The binder covers a mostly helical surface on a MarR family transcriptional regulator from Actinomycetes, where aromatic and aliphatic side chains lie beside several arginines. Every structure and every effect on binding described here is predicted by computation, and none is measured.

Target sequence: MSRTPDRPPAPLSPEQQETWFAYMRVMLRLGYEMNRQLQTDSELSLPDYDVLNALADSPDGRLQLTALATRLAWERSRLSHHLQRMSARGLVERSPSATDRRATDAVLTAAGRAALAEATPGHADLVRRMFFDGLDPALLPPLRAALEQVHEQVLTHGTLPRPGQPQRRLPGLAAAD

Starting binder, 64 residues: MKKTQMDLLVDDAEIVAKASGDKKLIKKFNKLRKQYLATDSNGVKFALLTKIFSIVTETVIYPQ

This is the structural model for those sequences.
């Protein structure tokens, strides 16, 4: 019945280790390239882009800071510091929440919306070139299924709250249609 | 002498850390890399690699 923590956990199998480190190498290199491309082409960091996307996909370009942090899977303090820097650049604003007196909203500005729209085509092209162009298309459905299974395990066993209902589209990556 | 997948990740992390230009990150990375190379224990290497991955990805994602 119980799978107790009283026993030391088993080490990763060799195949699990190979898969895990392959994933980590992709995350490391792709993360660098995505940030570099956005900075070079758009003067945005990847975190800037992610905040702008989450707000653009939200009603009225607005989310409470706690909901935004949950959506981004960030700690609240990290988000607060990052929003302060984005606000200094005119990309977002903070305002008191109308629905919770203890809360603050992050609000997408017209400048932030314009910056996102300008950055999205080049960023989508980078993702296509680096992630998808070299990938056998037959691998997409099983890769998506595997990632969905892992994501559900992280939601079930992780420490962050589950996000609200997912949006049906991601306006940032797909908006160039 | 064949490099392991863990060795390859350390190599990638070095490239990314140096490309960032962040002197604090590079200093932290070099200390962890030295510890990584000094051990023959795969368990200790795994723990050090996890720390290396964390500090490098946090810097790449957070603005300087």
């Amino acid at each position: 019945m119980s799978r107790t923590p009283d026993r030391p956990p088993a080490p990763l199998s060799p195949e699990q280790q190979e898969t895990w480190f392959a994933y980590m190498r992709v995350m490391l290199r792709l993360g660098y390239e995505m940030n570099r491309q956005l900075q070079t082409d758009s003067e945005l960091s990847l975190p800037d882009y992610d905040v702008l996307n989450a707000l653009a996909d939200s009603p009225d370009g607005r989310l409470q800071l706690t909901a935004l942090a949950t959506r981004l899977a960030w700690e609240r303090s990290r988000l607060s510091h990052h929003l302060q820097r984005m606000s200094a650049r005119g990309l977002v604003e903070r305002s008191p929440s109308a629905t919770d007196r203890r809360a603050t909203d992050a609000v997408l500005t017209a400048a932030g919306r314009a910056a996102l729209a300008e950055a999205t085509p080049g960023h989508a092209d980078l993702v296509r070139r680096m992630f998808f162009d070299g990938l056998d298309p037959a691998l997409l459905p099983p890769l998506r299924a595997a990632l969905e299974q892992v994501h559900e395990q992280v939601l079930t066993h992780g420490t962050l709250p589950r996000p609200g209902q997912p949006q049906r589209r991601l306006p940032g990556l797909a908006a160039a249609d | 002498m064949k490099k392991t997948q863990m060795d390859l990740l350390v190599d990638d992390a070095e490239i990314v850390a140096k490309a960032s230009g962040d002197k604090k990150l590079i200093k932290k990375f070099n200390k962890l890399r030295k510890q990584y190379l000094a051990t023959d224990s795969n368990g200790v290497k795994f723990a050090l690699l996890t720390k290396i991955f964390s500090i490098v990805t946090e810097t790449v994602i957070y603005p300087q």

The binder meets this surface with helices 1 and 3. Its Q5, M6, L9, F46 and L49 gather around target F21, while its F53 lies against target M24, M27 and L28. Binder D12 forms salt bridges with target R25 and R29, and binder V16, A19 and V60 meet target Y32. Each candidate is made from, and compared with, the incumbent, the best design so far.

With Q5M and A19L, predicted binding is about unchanged, and the start remains the incumbent. In helix 1, M5 keeps target F21 and adds A22, whereas L19 only grazes target Y32, against which alanine rested. The swaps may offset each other, or each may matter little.

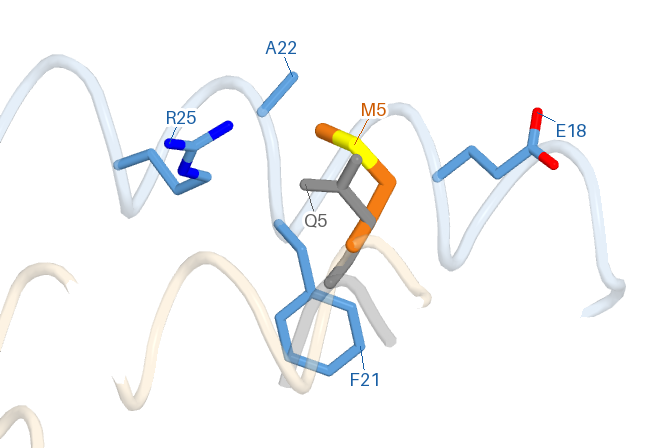
Q5M with target E18, F21, A22 and R25; in close-ups the old side chain is gray, the new one orange and target residues blue. The close-ups each come from a single predicted structure, whose polar contacts are dashed; the discussion ignores those that don't recur across predictions.

K28E and E58D together raise computed binding, and this candidate becomes the incumbent. Neither position, in helices 2 and 3 respectively, holds a steady target contact before or after. Elsewhere, binder Q5 gains a hydrogen bond to target R25, and binder Q64 settles against target R78. The benefit may be indirect and cannot be assigned to either swap.

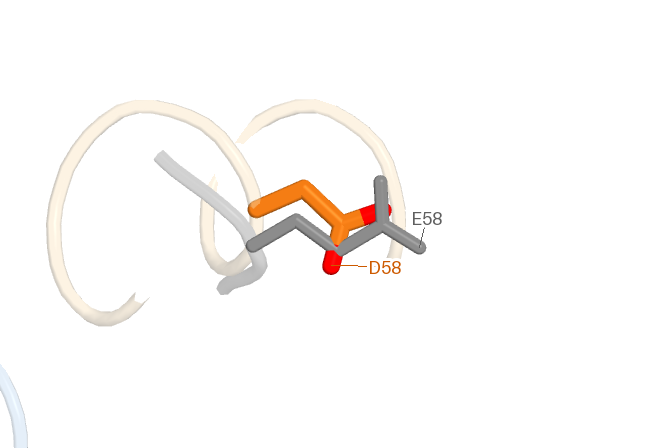
E58D, with no target residue near enough to draw.

L8W reduces predicted binding. Leucine in helix 1 lies against target R25, but tryptophan finds no lasting contact, and binder D12 loses its salt bridge to R25 and its packing against target R29. New contacts from helix 3, including a salt bridge from binder D58 to target R78, apparently do not compensate.

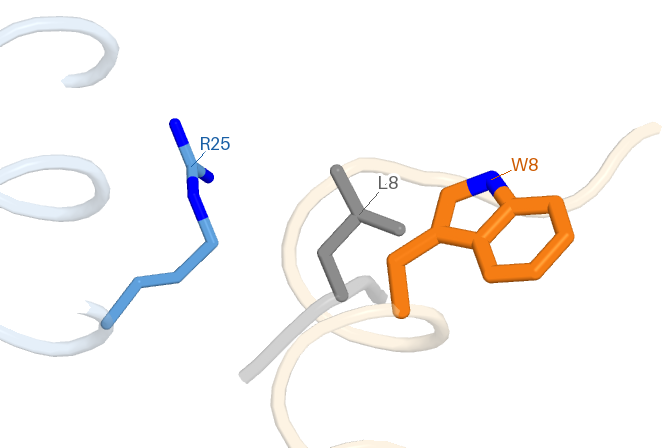
L8W beside target R25.

The candidate carrying D12P and L49K is far less likely to bind, by the model, and cannot be placed reliably on the target. Proline removes the charge that paired with target R25 and R29 and tends to break helices. Lysine puts a charge where leucine in helix 3 met target F21. Either could be responsible.

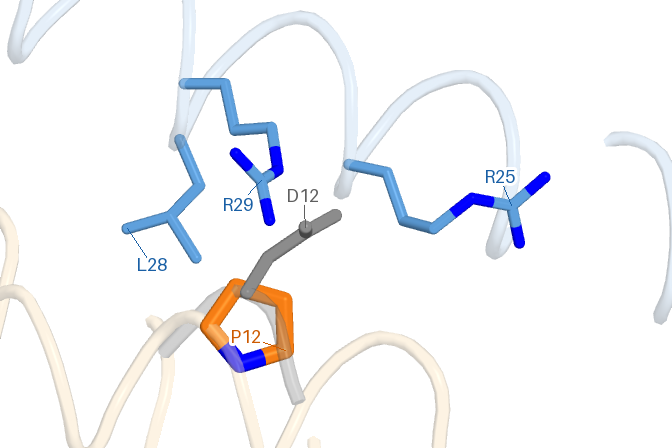
D12P with target R25, L28 and R29.

With M6Y and Q64W, computed binding goes down. Y6 in helix 1 keeps target F21 and adds packing and a hydrogen bond with target Q17, while the terminal W64 touches target R78 as glutamine did. Binder Q5, however, loses target A22 and its hydrogen bond to R25, which may outweigh the additions.

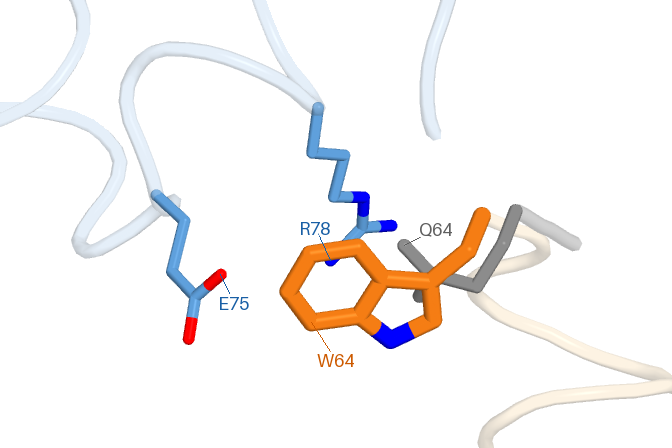
Q64W near target E75 and R78.

T4Y sharply reduces predicted binding. Threonine, in the loop before helix 1, only brushes target E18, and the tyrosine variant has no dependable bound arrangement. So faint an original contact does not explain so large a loss.

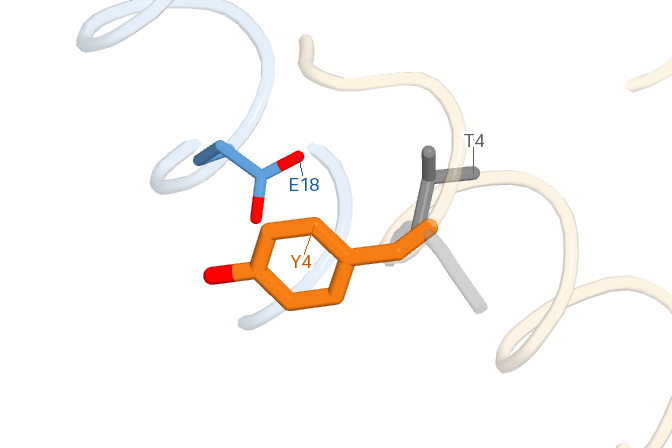
T4Y laid onto the earlier design's pose, with target E18.

L8A makes the binder less likely to bind, by the model. Alanine loses the contact with target R25, and binder D12 again gives up its R25 salt bridge and its packing on target R29. Since a larger and a smaller side chain share these losses, leucine probably helps hold the arginine where the aspartate can reach it.

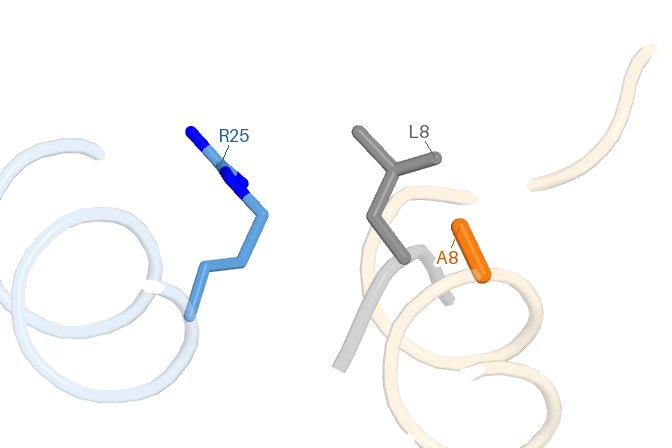
L8A beside target R25.

L49I leaves computed binding about level, so the incumbent stays. Isoleucine meets target F21 as leucine does, suggesting that either branching pattern is tolerated here. Binder Q5 slips away from target F21 and A22 at no evident net cost.

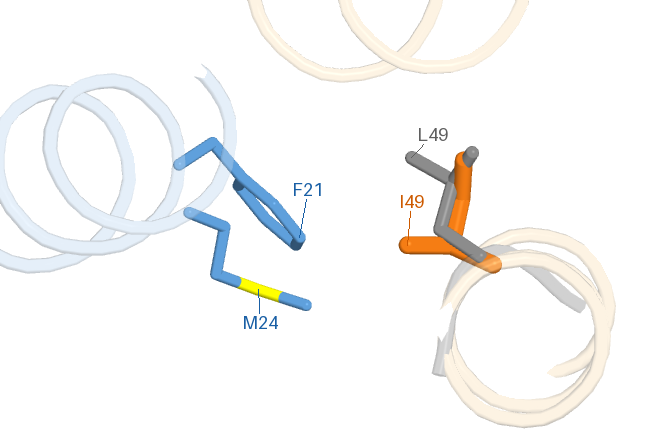
L49I with target F21 and M24.

Predicted binding improves with I15A, which joins K28E and E58D in the incumbent. Isoleucine in helix 1 leans on target R29, whereas alanine hardly reaches it. The contacts do not explain the gain. Alanine may favor the helix more than a beta-branched residue does, or leave the arginine more room beside binder D12.

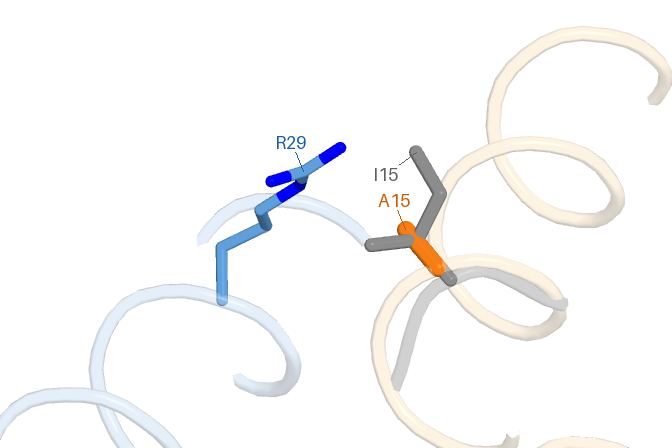
I15A beside target R29.

V60A lowers computed binding. Valine, late in helix 3, rests against target Y32 and makes a backbone hydrogen bond to target N35. Alanine retains only a glancing touch on N35. Binder I61 picks up target L28, but this end of the helix seems to need more nonpolar bulk than a methyl group supplies.

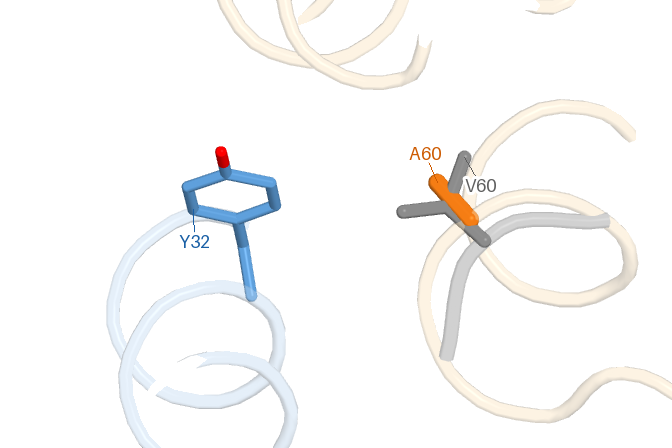
V60A beside target Y32.

Pairing Q5Y with L49R reduces predicted binding. Glutamine touches target E18, F21 and A22 and hydrogen-bonds to R25, and of these tyrosine keeps only E18. R49 reaches target M24 as well as F21, but brings a charge to a nonpolar patch. Binder F46 also loses target L12 and W20, and binder N42 its hydrogen bond to target Q17. The share of each swap is unresolved.

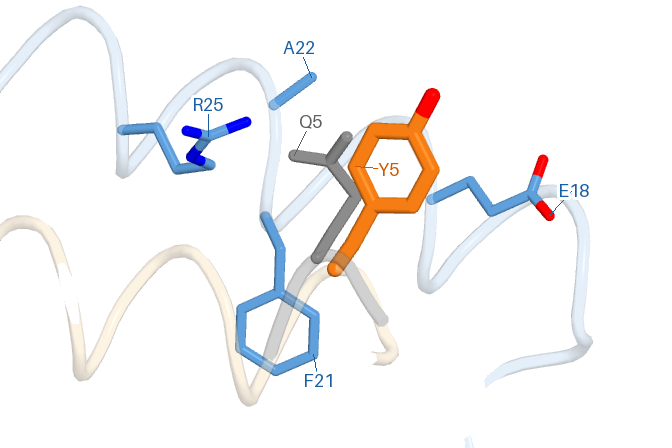
Q5Y with target E18, F21, A22 and R25.

With L49A, the binder is more likely to bind, by the model, and the swap is carried forward. Alanine still touches target F21, while binder F46 extends to target Q17 and binder V56 leaves target L28. A smaller side chain may let helix 3 settle differently around F21, which would fit the lack of change with the leucine-sized isoleucine.

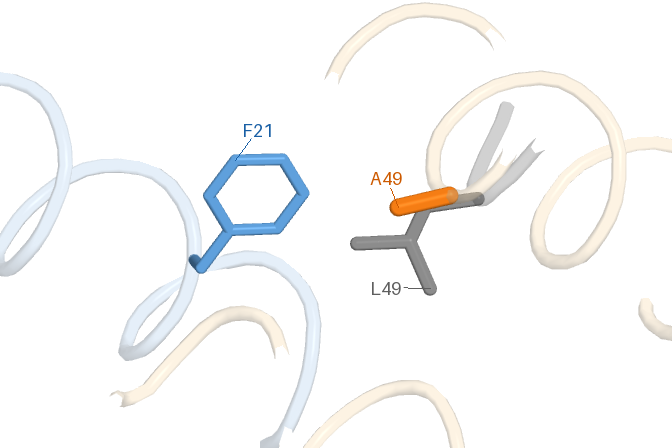
L49A beside target F21.

Q35V leaves predicted binding essentially unchanged and is not kept. The position lies in helix 2, where neither glutamine nor valine engages the target consistently, so there is no interface contact to lose with the amide.

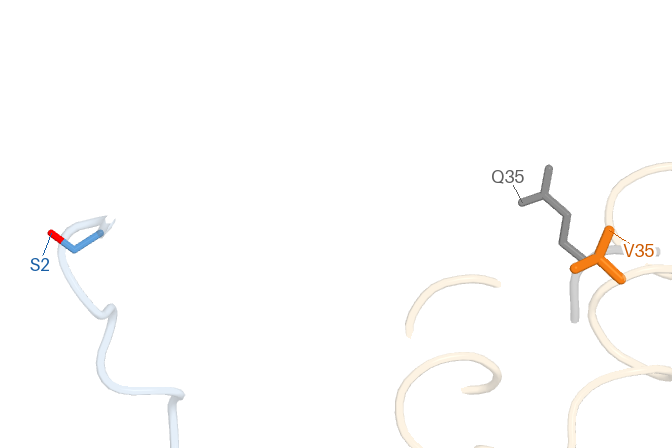
Q35V with target S2.

Computed binding also holds about steady with Q35R and K51E, and the incumbent stands. The swaps add a positive charge in helix 2 and reverse one in helix 3, but neither site has a persistent partner on the target before or after.

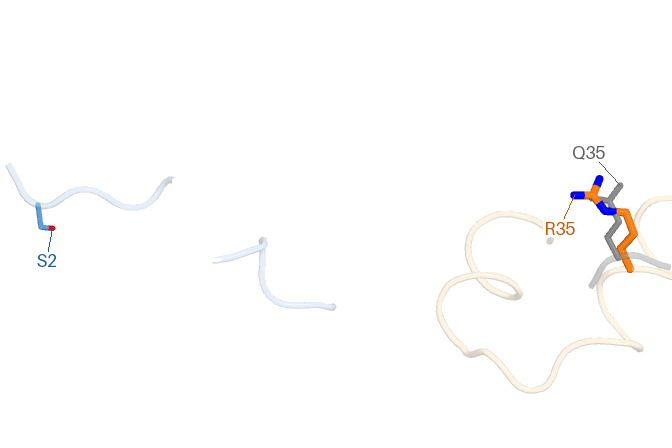
Q35R with target S2.

The L32H candidate is about as likely to bind as the incumbent, by the model, and does not replace it. Histidine makes this helix 2 position more polar, but like leucine it forms no stable contact with the target.

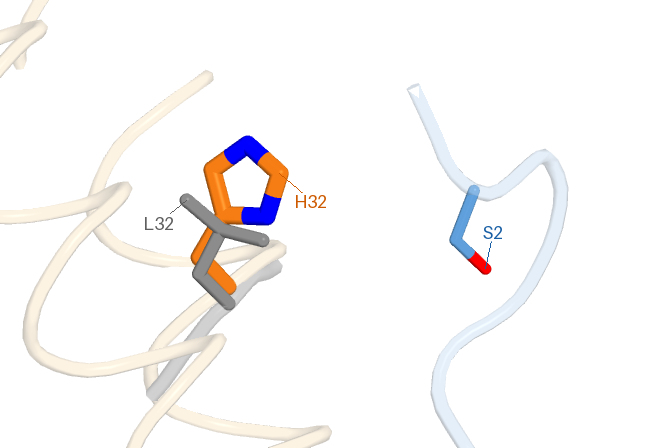
L32H with target S2.

M6Y on its own sends computed binding far down. Tyrosine touches target F21 as methionine does, and binder V56 regains target L28. However, binder Q5 loses its backbone hydrogen bond to target E18 and its hydrogen bond to R25, and binder N42 loses its bond to target Q17. The rigid ring probably disturbs neighbors that flexible methionine accommodates, consistent with the Q5 losses when M6Y accompanies Q64W.

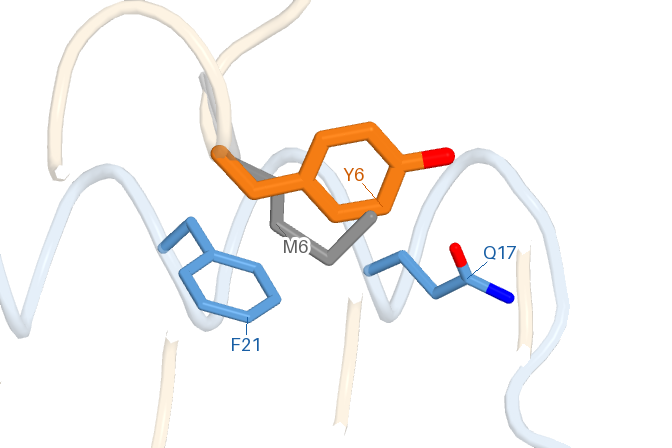
M6Y with target Q17 and F21.

The best design of the series is the L49A candidate, which carries I15A, K28E, L49A and E58D. Its predicted binding is greatly improved over the start, and its interface is modelled with confidence.

Final binder: MKKTQMDLLVDDAEAVAKASGDKKLIKEFNKLRKQYLATDSNGVKFALATKIFSIVTDTVIYPQ

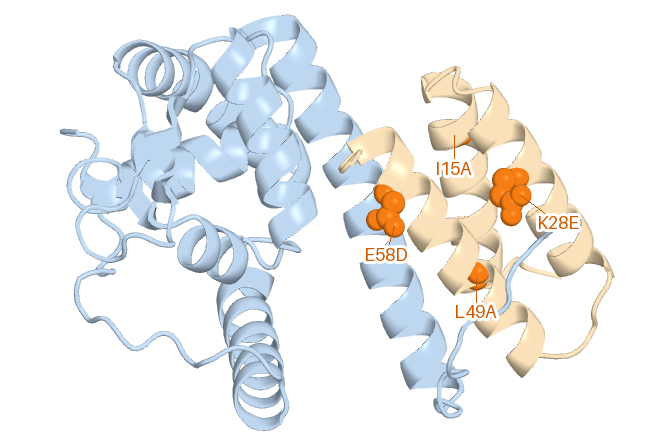
The whole final complex, with the target pale blue, the binder pale orange and the side chains that differ from the start as orange spheres.

The predictions favor a binder that covers this target's nonpolar surface with closely fitted side chains from helices 1 and 3. Binder M6, L9, F46 and A49 surround target F21, binder F53 covers target M24, M27 and L28, and binder V16, A19, V60 and I61 meet target Y32. Among these, the variants support methionine over tyrosine at 6, alanine at 49 and valine over alanine at 60, while the case for the others rests on modelled contacts. Along the polar edge, the favored arrangement has binder D12 paired with target R25 and R29, leucine at 8 against R25, a small residue at 15, and the hydrogen bonds of binder Q5 and N42 intact.

The predictions disfavor the aromatic swaps tried at binder positions 4, 6 and 8, and trimming 8 or 60 to alanine. Proline at 12, tyrosine at 5 and a positive charge at 49 are also suspect, though each appears only alongside another swap. Added bulk or an added contact is no guarantee of better predicted binding here, especially when the polar contacts around target R25 are lost.